# Fitting a minibinder to a mushroom BTB domain

A phenylalanine on a helix, set among nonpolar side chains and bordered by a loop with acidic residues, marked the binding site on this BTB domain-containing protein from Agaricus bisporus. Its partner was a 69-residue minibinder. All structures and binding verdicts here were computed, and none was checked by experiment.

Target sequence: MFASPSEEGKDPDGMHDDQPISLPGVTIREFEALMDYLYLPPHARSRYNDIQQNMDFYRDLLSISHRFLFDDIFQYALQQLESIRGQVPVETRLLIGDAYGLKDWLSSAYESLLDRQKAITTDECKAMGFERVVAFLRAREFRYRERLQIAEENLERTREGHFSSDPSRSERTPSSNQTLLKMFLL

Starting binder: MIKILLIRMREIPLPNGRKRLEIILVDEDGERAIGTIEISDDGSEDEAIAYALKAAYLSFLKKRAKRRR

In silico complex, binder last:
Amino acid sequence: MFASPSEEGKDPDGMHDDQPISLPGVTIREFEALMDYLYLPPHARSRYNDIQQNMDFYRDLLSISHRFLFDDIFQYALQQLESIRGQVPVETRLLIGDAYGLKDWLSSAYESLLDRQKAITTDECKAMGFERVVAFLRAREFRYRERLQIAEENLERTREGHFSSDPSRSERTPSSNQTLLKMFLL
Amino acid sequence: MIKILLIRMREIPLPNGRKRLEIILVDEDGERAIGTIEISDDGSEDEAIAYALKAAYLSFLKKRAKRRR
Repeated sequence: MFASPSEEGKDPDGMHDDQPISLPGVTIREFEALMDYLYLPPHARSRYNDIQQNMDFYRDLLSISHRFLFDDIFQYALQQLESIRGQVPVETRLLIGDAYGLKDWLSSAYESLLDRQKAITTDECKAMGFERVVAFLRAREFRYRERLQIAEENLERTREGHFSSDPSRSERTPSSNQTLLKMFLL
Repeated sequence: MIKILLIRMREIPLPNGRKRLEIILVDEDGERAIGTIEISDDGSEDEAIAYALKAAYLSFLKKRAKRRR
């Protein structure tokens, strides 16, 4: 026994033939972030007192606003994340920079790694990929060699024991983070 | 704050190269809210989805405001 096809514009029985589908490309958490932004007053958002919760909220808002091209909301979420960027883990800054083409976020991550004494972690390596890790290690090696050269120059000046009154004999300064980034990473 | 349990979507074809997009929200209590929009078949689905999502959520807000009164 064959059922007739449904007539145009007719919904014969409601939702039994309409299998529920997940909305592709939107998580519930991202949707809730967008709705909280639009409709919840700021003083009612207790999670804004915690750095991690603030970061998660604005990342979700950034993601959904990027998906739907809500440029005003995207810029707002980005501005909020930028106010805390130094507190965002390096691997997360790399992921954000890569996801949205944000060179300042990548530069921030590389500068933190260059200034840090501790070695690069496995998670940071995974976020950078092999080629960028090699470039970073070359930048770090260049910085150490340059600082050693400057220290040797200063020691030689002290060993010669001369008092310099010549203003043209100023000490050489090390290359800035921005110079190293430009040479090796950007 | 309304906690959402799931988001559902269906598309209903209409005459003249149009369709109705329905977004169904279900909250943690099992209550439903529906947002709808009609667009041309070649229209931007992303804009339509965003509109219908907001409409469904506003329907929840209106229901919650009525209960408080």

That phenylalanine, target Phe31, initially met the binder's loop residue Ile4, strand residues Ile7 and Leu25, and helix residues Leu53 and Tyr57. Each design below edited the best design so far, beginning with this binder.

## 1. Met9Ile + Ile23Met

Met9, on the binder's first strand, rested against target Leu23, which Ile23 on the second strand only grazed. Following these edits, the target was predicted to be bound far worse than by the starting binder. No reliable pose emerged, so neither edit could be singled out, and both were dropped.

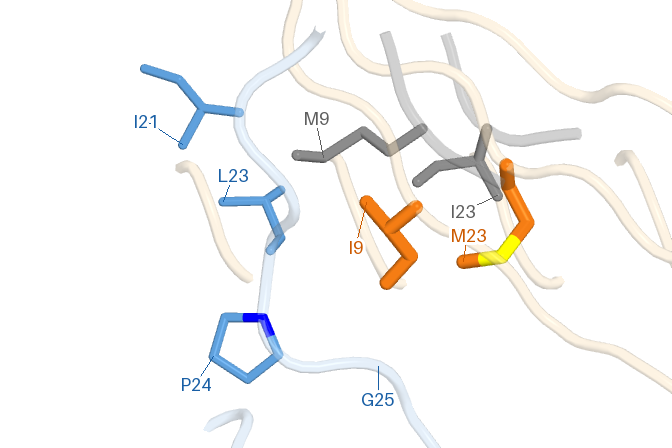
Met9Ile + Ile23Met, with old side chains in gray, new ones in orange, and target Ile21, Leu23, Pro24 and Gly25 in blue. The close-ups each come from a single predicted structure, whose polar contacts are dashed; some don't hold up in repeat predictions, and the text doesn't count them.

## 2. Arg10Val

Arg10, on the first strand, lay against target Asp18 and formed a salt bridge with it. The computed verdict was reduced binding, and arginine stayed. The variant could not be placed with confidence; a short, uncharged valine presumably offered little to the acidic loop.

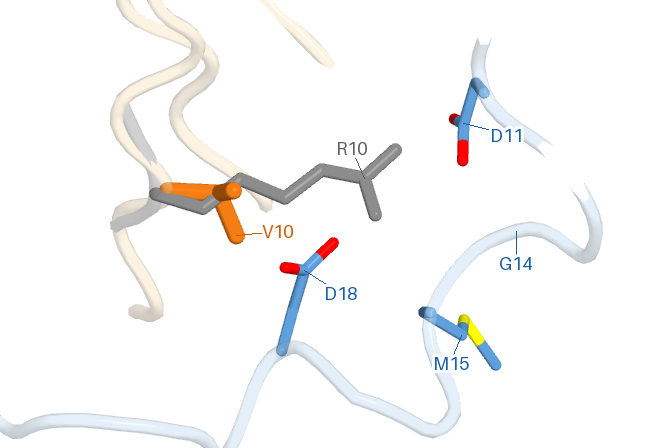
Arg10Val laid onto the earlier pose, near target Asp11, Gly14, Met15 and Asp18.

## 3. Met1Ser + Leu5Ser

Met1, in the binder's opening loop, contacted target Asp36, while Leu5 on the first strand brushed target Ile28. This variant was predicted to bind more strongly than the starting binder and became the best design so far. Ser1 now met target Leu40, and Ser5 still brushed Ile28. Shedding poorly buried hydrophobic side chains may have helped, though neither edit was tested alone.

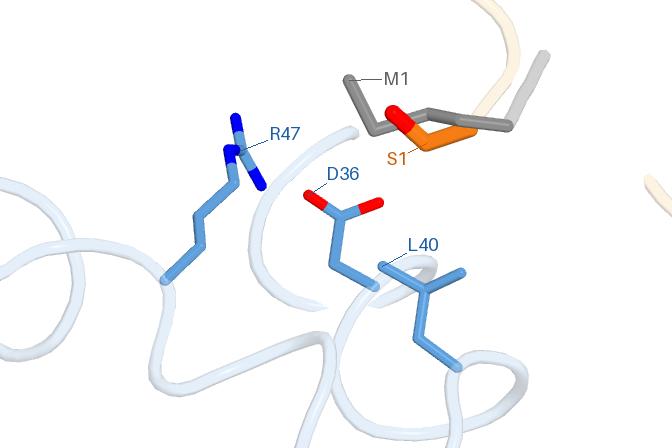
Met1Ser with target Asp36, Leu40 and Arg47.

## 4. Ile24Trp + Lys54Ala + Leu61Glu

Ile24, on the second strand, touched target Pro20. On the binder's helix, Lys54 skimmed target Met35, Leu38 and Tyr39, and Leu61 leaned on that tyrosine. Predicted affinity was far lower than for the best design so far, and the edits were discarded. With no dependable pose, crowding by tryptophan and a new charge beside the target's aromatic ring remained only possible causes.

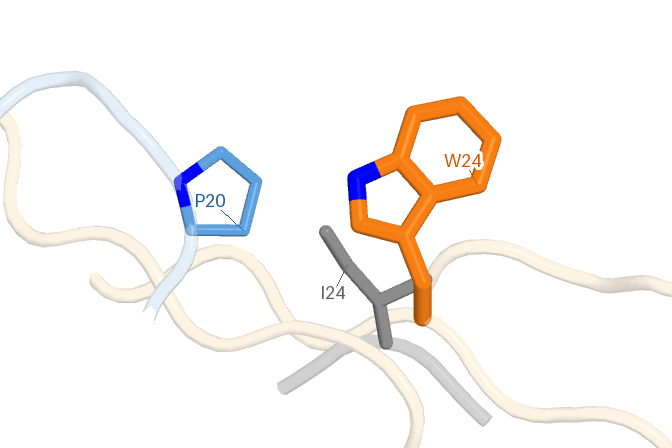
Ile24Trp laid onto the earlier pose, beside target Pro20.

## 5. Ala50Leu

Ala50, on the helix, sat against target Phe68. The modelled binding verdict was steady, so alanine was retained. Leu50 reached target Phe70, and binder Asp46 picked up target Phe68. However, binder Leu53 left Phe68, binder Ile24 left target Pro20, and binder Arg10 lost its hydrogen bond to the backbone of target Asp18. Gains and losses apparently cancelled.

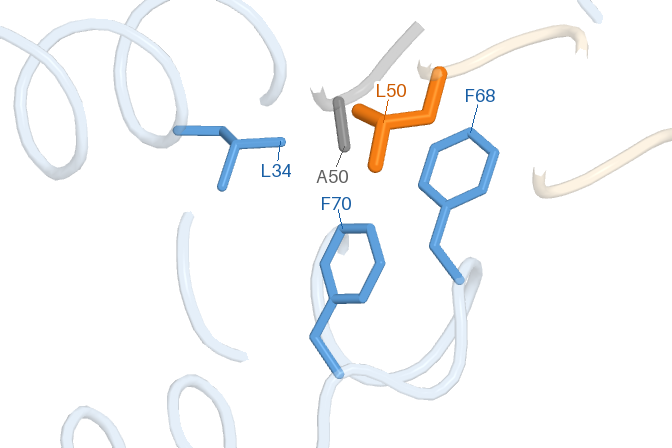
Ala50Leu with target Leu34, Phe68 and Phe70.

## 6. Ile2Arg

Ile2, in the opening loop, made only glancing contact with target Glu32. Relative to the best design so far, the edit was predicted to strongly disfavor complex formation, and it was set aside. No convincing complex was obtained, and so slight an original contact did not explain the loss.

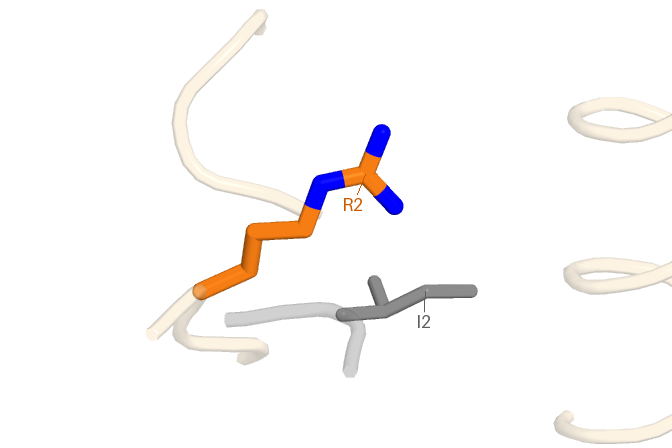
Ile2Arg laid onto the earlier pose, with no target residue close enough to draw.

## 7. Ile7Val + Ile12Gln + Tyr57Phe

On the first strand, Ile7 nestled among target Leu23, Ile28 and Phe31, while Ile12 had no lasting partner. Tyr57 on the helix met target Phe31, Met35 and Tyr39. Following these edits, the target was expected to be bound far worse, and none was kept. The pose was uncertain, but trimming Ile7 or removing the tyrosine hydroxyl might have loosened the fit around target Phe31.

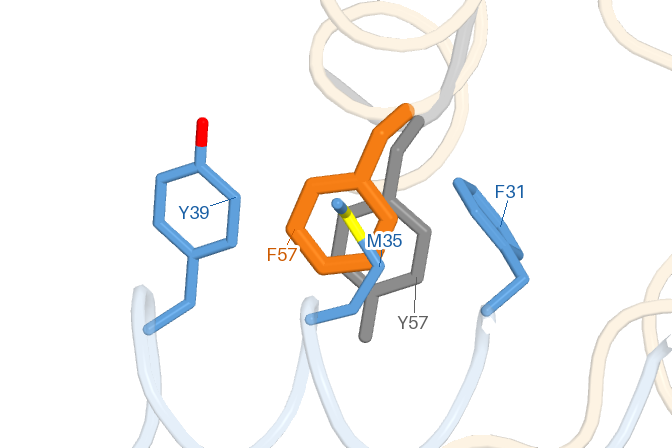
Tyr57Phe laid onto the earlier pose, with target Phe31, Met35 and Tyr39.

## 8. Ile4Phe + Arg8Glu + Ile49Val

Loop residue Ile4 touched target Ile28 and Phe31 and made a backbone hydrogen bond to Glu32. Arg8 on the first strand met target Pro20 and Ile21, and Ile49 on the helix met target Leu23 and Phe68. The predicted verdict was greatly reduced binding, and the set was rejected. No trustworthy pose resulted; resizing two packing residues while reversing a charge left several possible causes.

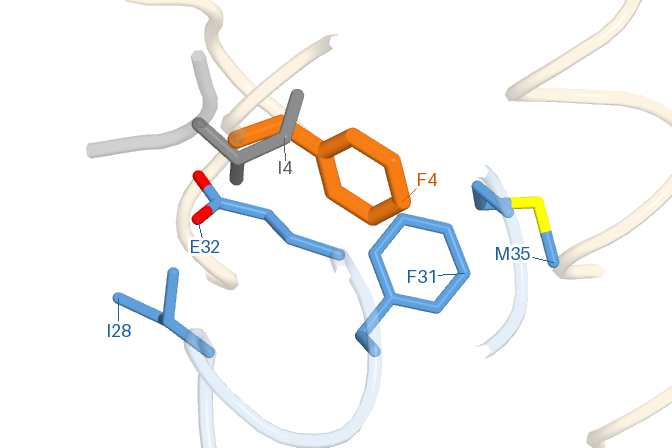
Ile4Phe laid onto the earlier pose, with target Ile28, Phe31, Glu32 and Met35.

## 9. Arg10Asn + Tyr57Arg

Arg10 lay against target Asp18 and hydrogen-bonded to its backbone, while Tyr57 covered target Phe31, Met35 and Tyr39. The variant was modelled as binding much less strongly than the best design so far and was abandoned. Its placement was unresolved. Asparagine may have lacked the reach, or a charge at position 57 may have suited the nonpolar patch poorly.

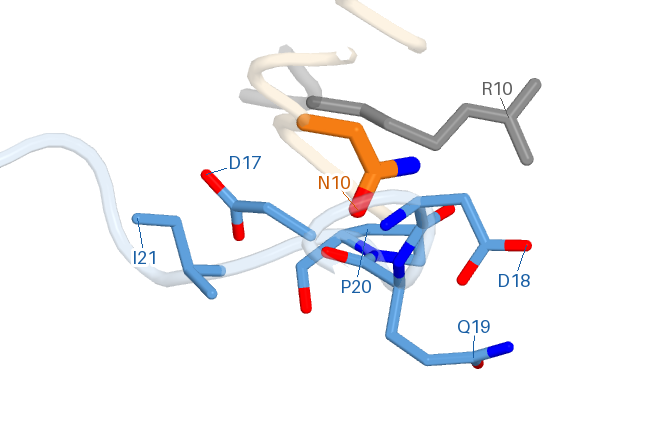
Arg10Asn laid onto the earlier pose, with target Asp17, Asp18, Gln19, Pro20 and Ile21.

## 10. Ile2Arg + Met9Leu + Ala50Leu

Ile2 grazed target Glu32, and Ala50 touched target Phe68. Met9 rested on target Leu23 and shared a backbone hydrogen bond with target Ile21. Predicted affinity was higher, making this the best design so far.

The pose shifted. Leu9 now paired its backbone with target Leu23 and touched both Leu23 and Phe68, while binder Glu11 took over the backbone bond to target Ile21 and also met Leu23. Leu50 reached target Phe70, and Arg2 had no steady partner. Binder Ile7 traded target Leu23 for Val26, binder Ile4 lost its bond to target Glu32, and binder Arg8 left target Pro20.

The new strand pairing plausibly outweighed these losses. Neither Ile2Arg nor Ala50Leu had helped alone, which suggested a role for Met9Leu or for the combination.

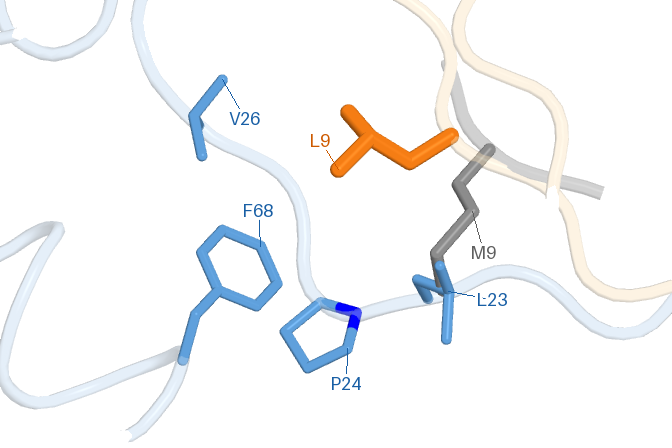
Met9Leu, with the old binder laid onto the new pose, near target Leu23, Pro24, Val26 and Phe68.

## 11. Pro13Leu + Leu25Glu + Leu50Val

Pro13 on the first strand lightly touched target His16 and Gln19, Leu25 on the second met target Phe31, and Leu50 met target Phe70. The computed binding verdict was much worse, so the edits were dropped. No pose was secure, but burying glutamate against a phenylalanine would be costly and was one likely contributor.

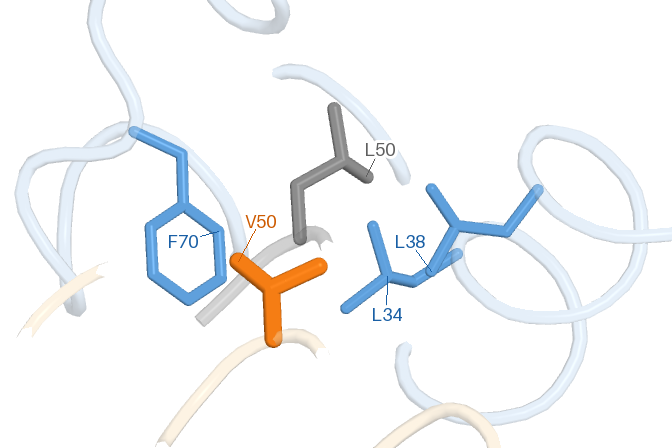
Leu50Val with target Leu34, Leu38 and Phe70.

## 12. Leu21Phe + Lys54Arg

Binder Leu21, on the second strand, scarcely reached target Leu23, while Lys54 lay along target Leu38 and Tyr39. Relative to the best design so far, the pair was predicted to strongly disfavor complex formation and was not kept. The binder found no clear position. Either larger side chain might have crowded the interface.

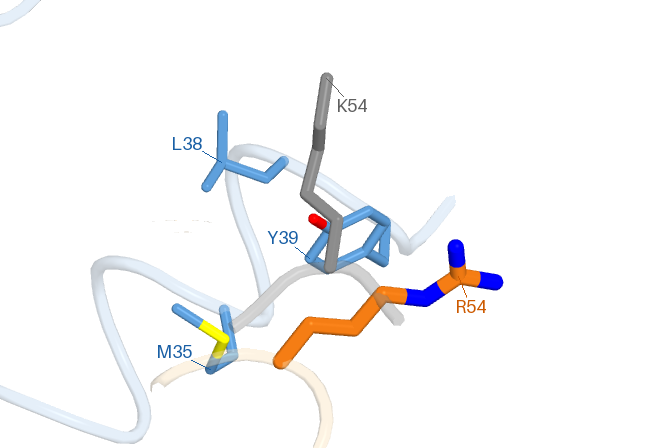
Lys54Arg with target Met35, Leu38 and Tyr39.

## 13. Leu53Phe

Leu53, on the helix, touched target Phe31 and Phe70. Following the edit, the target was predicted to be bound better, and this became the best design so far. Phe53 kept those partners and added target Val26, Leu34, Ile64 and Phe68, suggesting that its broad ring filled a hydrophobic pocket that leucine had only partly occupied. Nearby, binder Leu9 replaced binder Ile7 against target Val26, Leu50 gained target Leu34, and Lys54 lost target Tyr39.

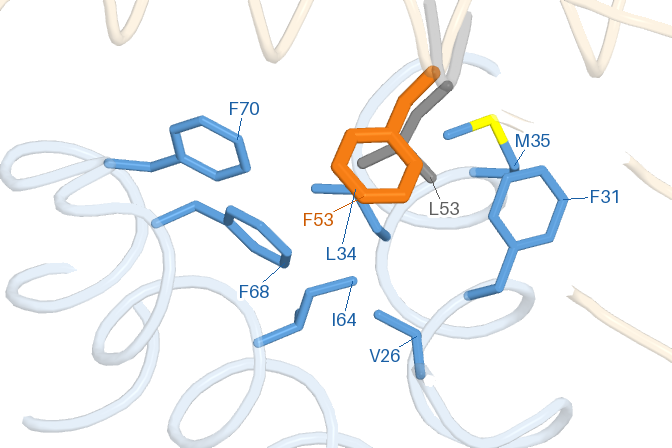
Leu53Phe among target Val26, Phe31, Leu34, Met35, Ile64, Phe68 and Phe70.

## 14. Glu11Leu

Glu11, on the first strand, paired its backbone with target Ile21 and leaned on target Leu23. The modelled verdict was sharply reduced binding, and glutamate stayed. No credible pose was found. The contacts did not explain this, since leucine can make the same backbone bond.

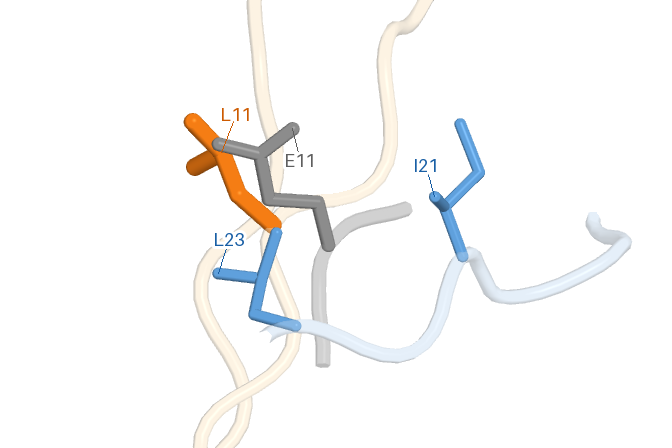
Glu11Leu laid onto the earlier pose, with target Ile21 and Leu23.

## 15. Arg10Val

In the shifted pose, Arg10 rested on target Pro20. The valine variant was predicted to bind much less strongly than the best design so far and was discarded. As in design 2, its placement was doubtful. There was now no salt bridge to lose, so arginine's length or overall charge may have mattered beyond that particular pairing.

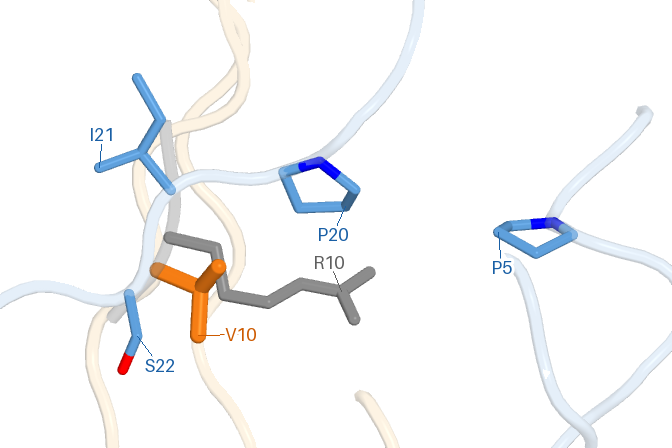
Arg10Val laid onto the earlier pose, with target Pro5, Pro20, Ile21 and Ser22.

## 16. Lys66Ala

Lys66, near the end of the helix, had no persistent contact with the target. Predicted affinity was far lower than for the best design so far, so lysine remained. The complex could not be modelled with confidence, and the contacts offered no reason.

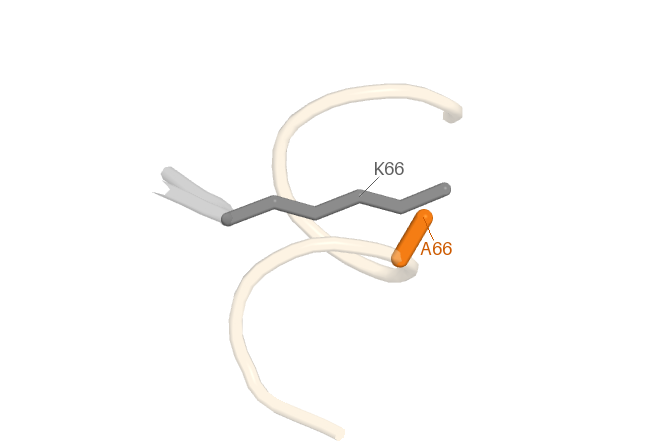
Lys66Ala laid onto the earlier pose, with no target residue near enough to show.

## 17. Glu11Leu + Phe53Met

Glu11 bonded to the backbone of target Ile21 and touched target Leu23, while Phe53 occupied the hydrophobic pocket. The predicted binding verdict was about steady, and the pair was not adopted. Leu11 preserved glutamate's contacts. Met53 kept only target Phe31, Phe68 and Phe70, and binder Asp46 gained target Leu69. Since Glu11Leu alone had fared badly, flexible methionine perhaps let the interface accommodate it.

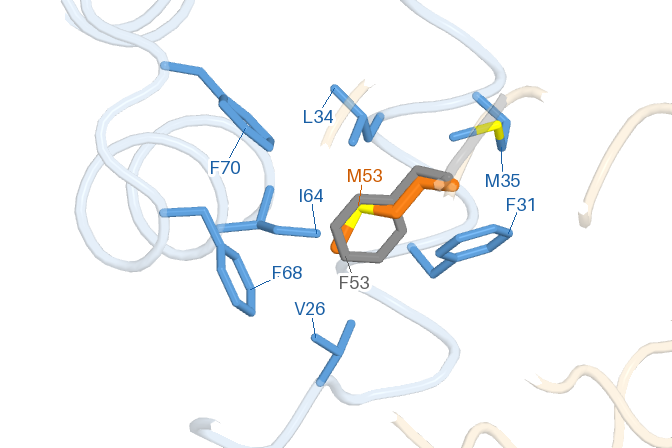
Phe53Met, with the old binder laid onto the new pose, among target Val26, Phe31, Leu34, Met35, Ile64, Phe68 and Phe70.

## 18. Leu9Thr + Lys54Phe

Leu9 paired its backbone with target Leu23 and fitted against target Leu23, Val26 and Phe68; Lys54 touched target Leu38. Relative to the best design so far, the edits were predicted to greatly disfavor complex formation and were rejected. No settled pose emerged. Small, polar threonine may have covered the nonpolar patch poorly, although the added ring at position 54 could also have interfered.

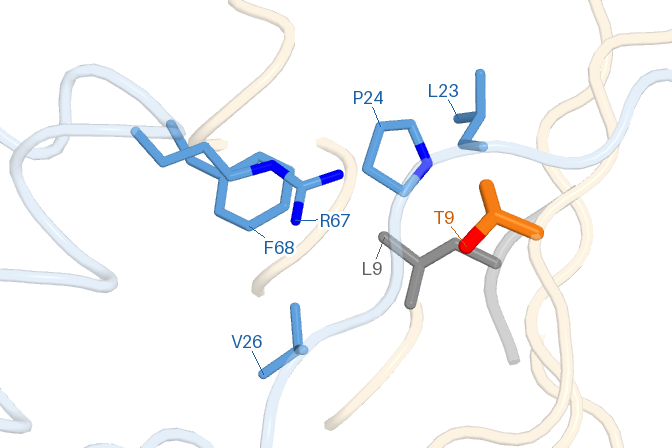
Leu9Thr laid onto the earlier pose, with target Leu23, Pro24, Val26, Arg67 and Phe68.

## What this target wants from a binder

Design 13 was the best overall, with a confidently modelled interface and far better predicted binding than the start. It carried Met1Ser + Ile2Arg + Leu5Ser + Met9Leu + Ala50Leu + Leu53Phe.

Final binder: SRKISLIRLREIPLPNGRKRLEIILVDEDGERAIGTIEISDDGSEDEAILYAFKAAYLSFLKKRAKRRR

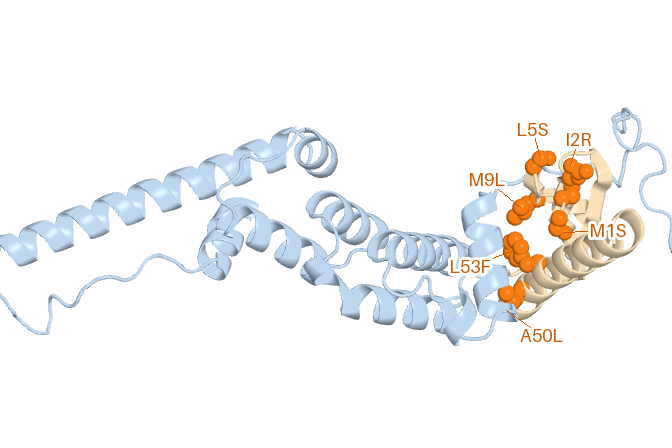
The final complex, with the target in pale blue, the binder in pale orange, and side chains that differ from the start as orange spheres.

The predictions favored a hydrophobic face centered on binder position 53, where phenylalanine improved on leucine and methionine was tolerated alongside Leu11. Binder Ile4, Ile7, Leu25 and Tyr57 surrounded target Phe31. Aliphatic Ile49 and Leu50 on the binder covered target Phe68, Phe70 and Leu34 between them, and binder Lys54 lay against target Leu38.

They also favored a strand paired with the target's loop, through backbone bonds from binder Leu9 to target Leu23 and from binder Glu11 to target Ile21. Along that strand, position 9 suited a nonpolar side chain, position 10 preferred long, charged arginine to valine in both poses, and Ile12 met target Asp18 and Pro20.

The predictions argued against charges facing target Phe31, smaller side chains at binder positions 7, 9 and 49, and replacing binder Lys54, although these warnings all came from combined edits. Single edits at binder positions 2, 11 and 66 were also costly, yet Ile2Arg and Glu11Leu were tolerated alongside other changes, so each edit is best judged within the sequence and pose that carry it.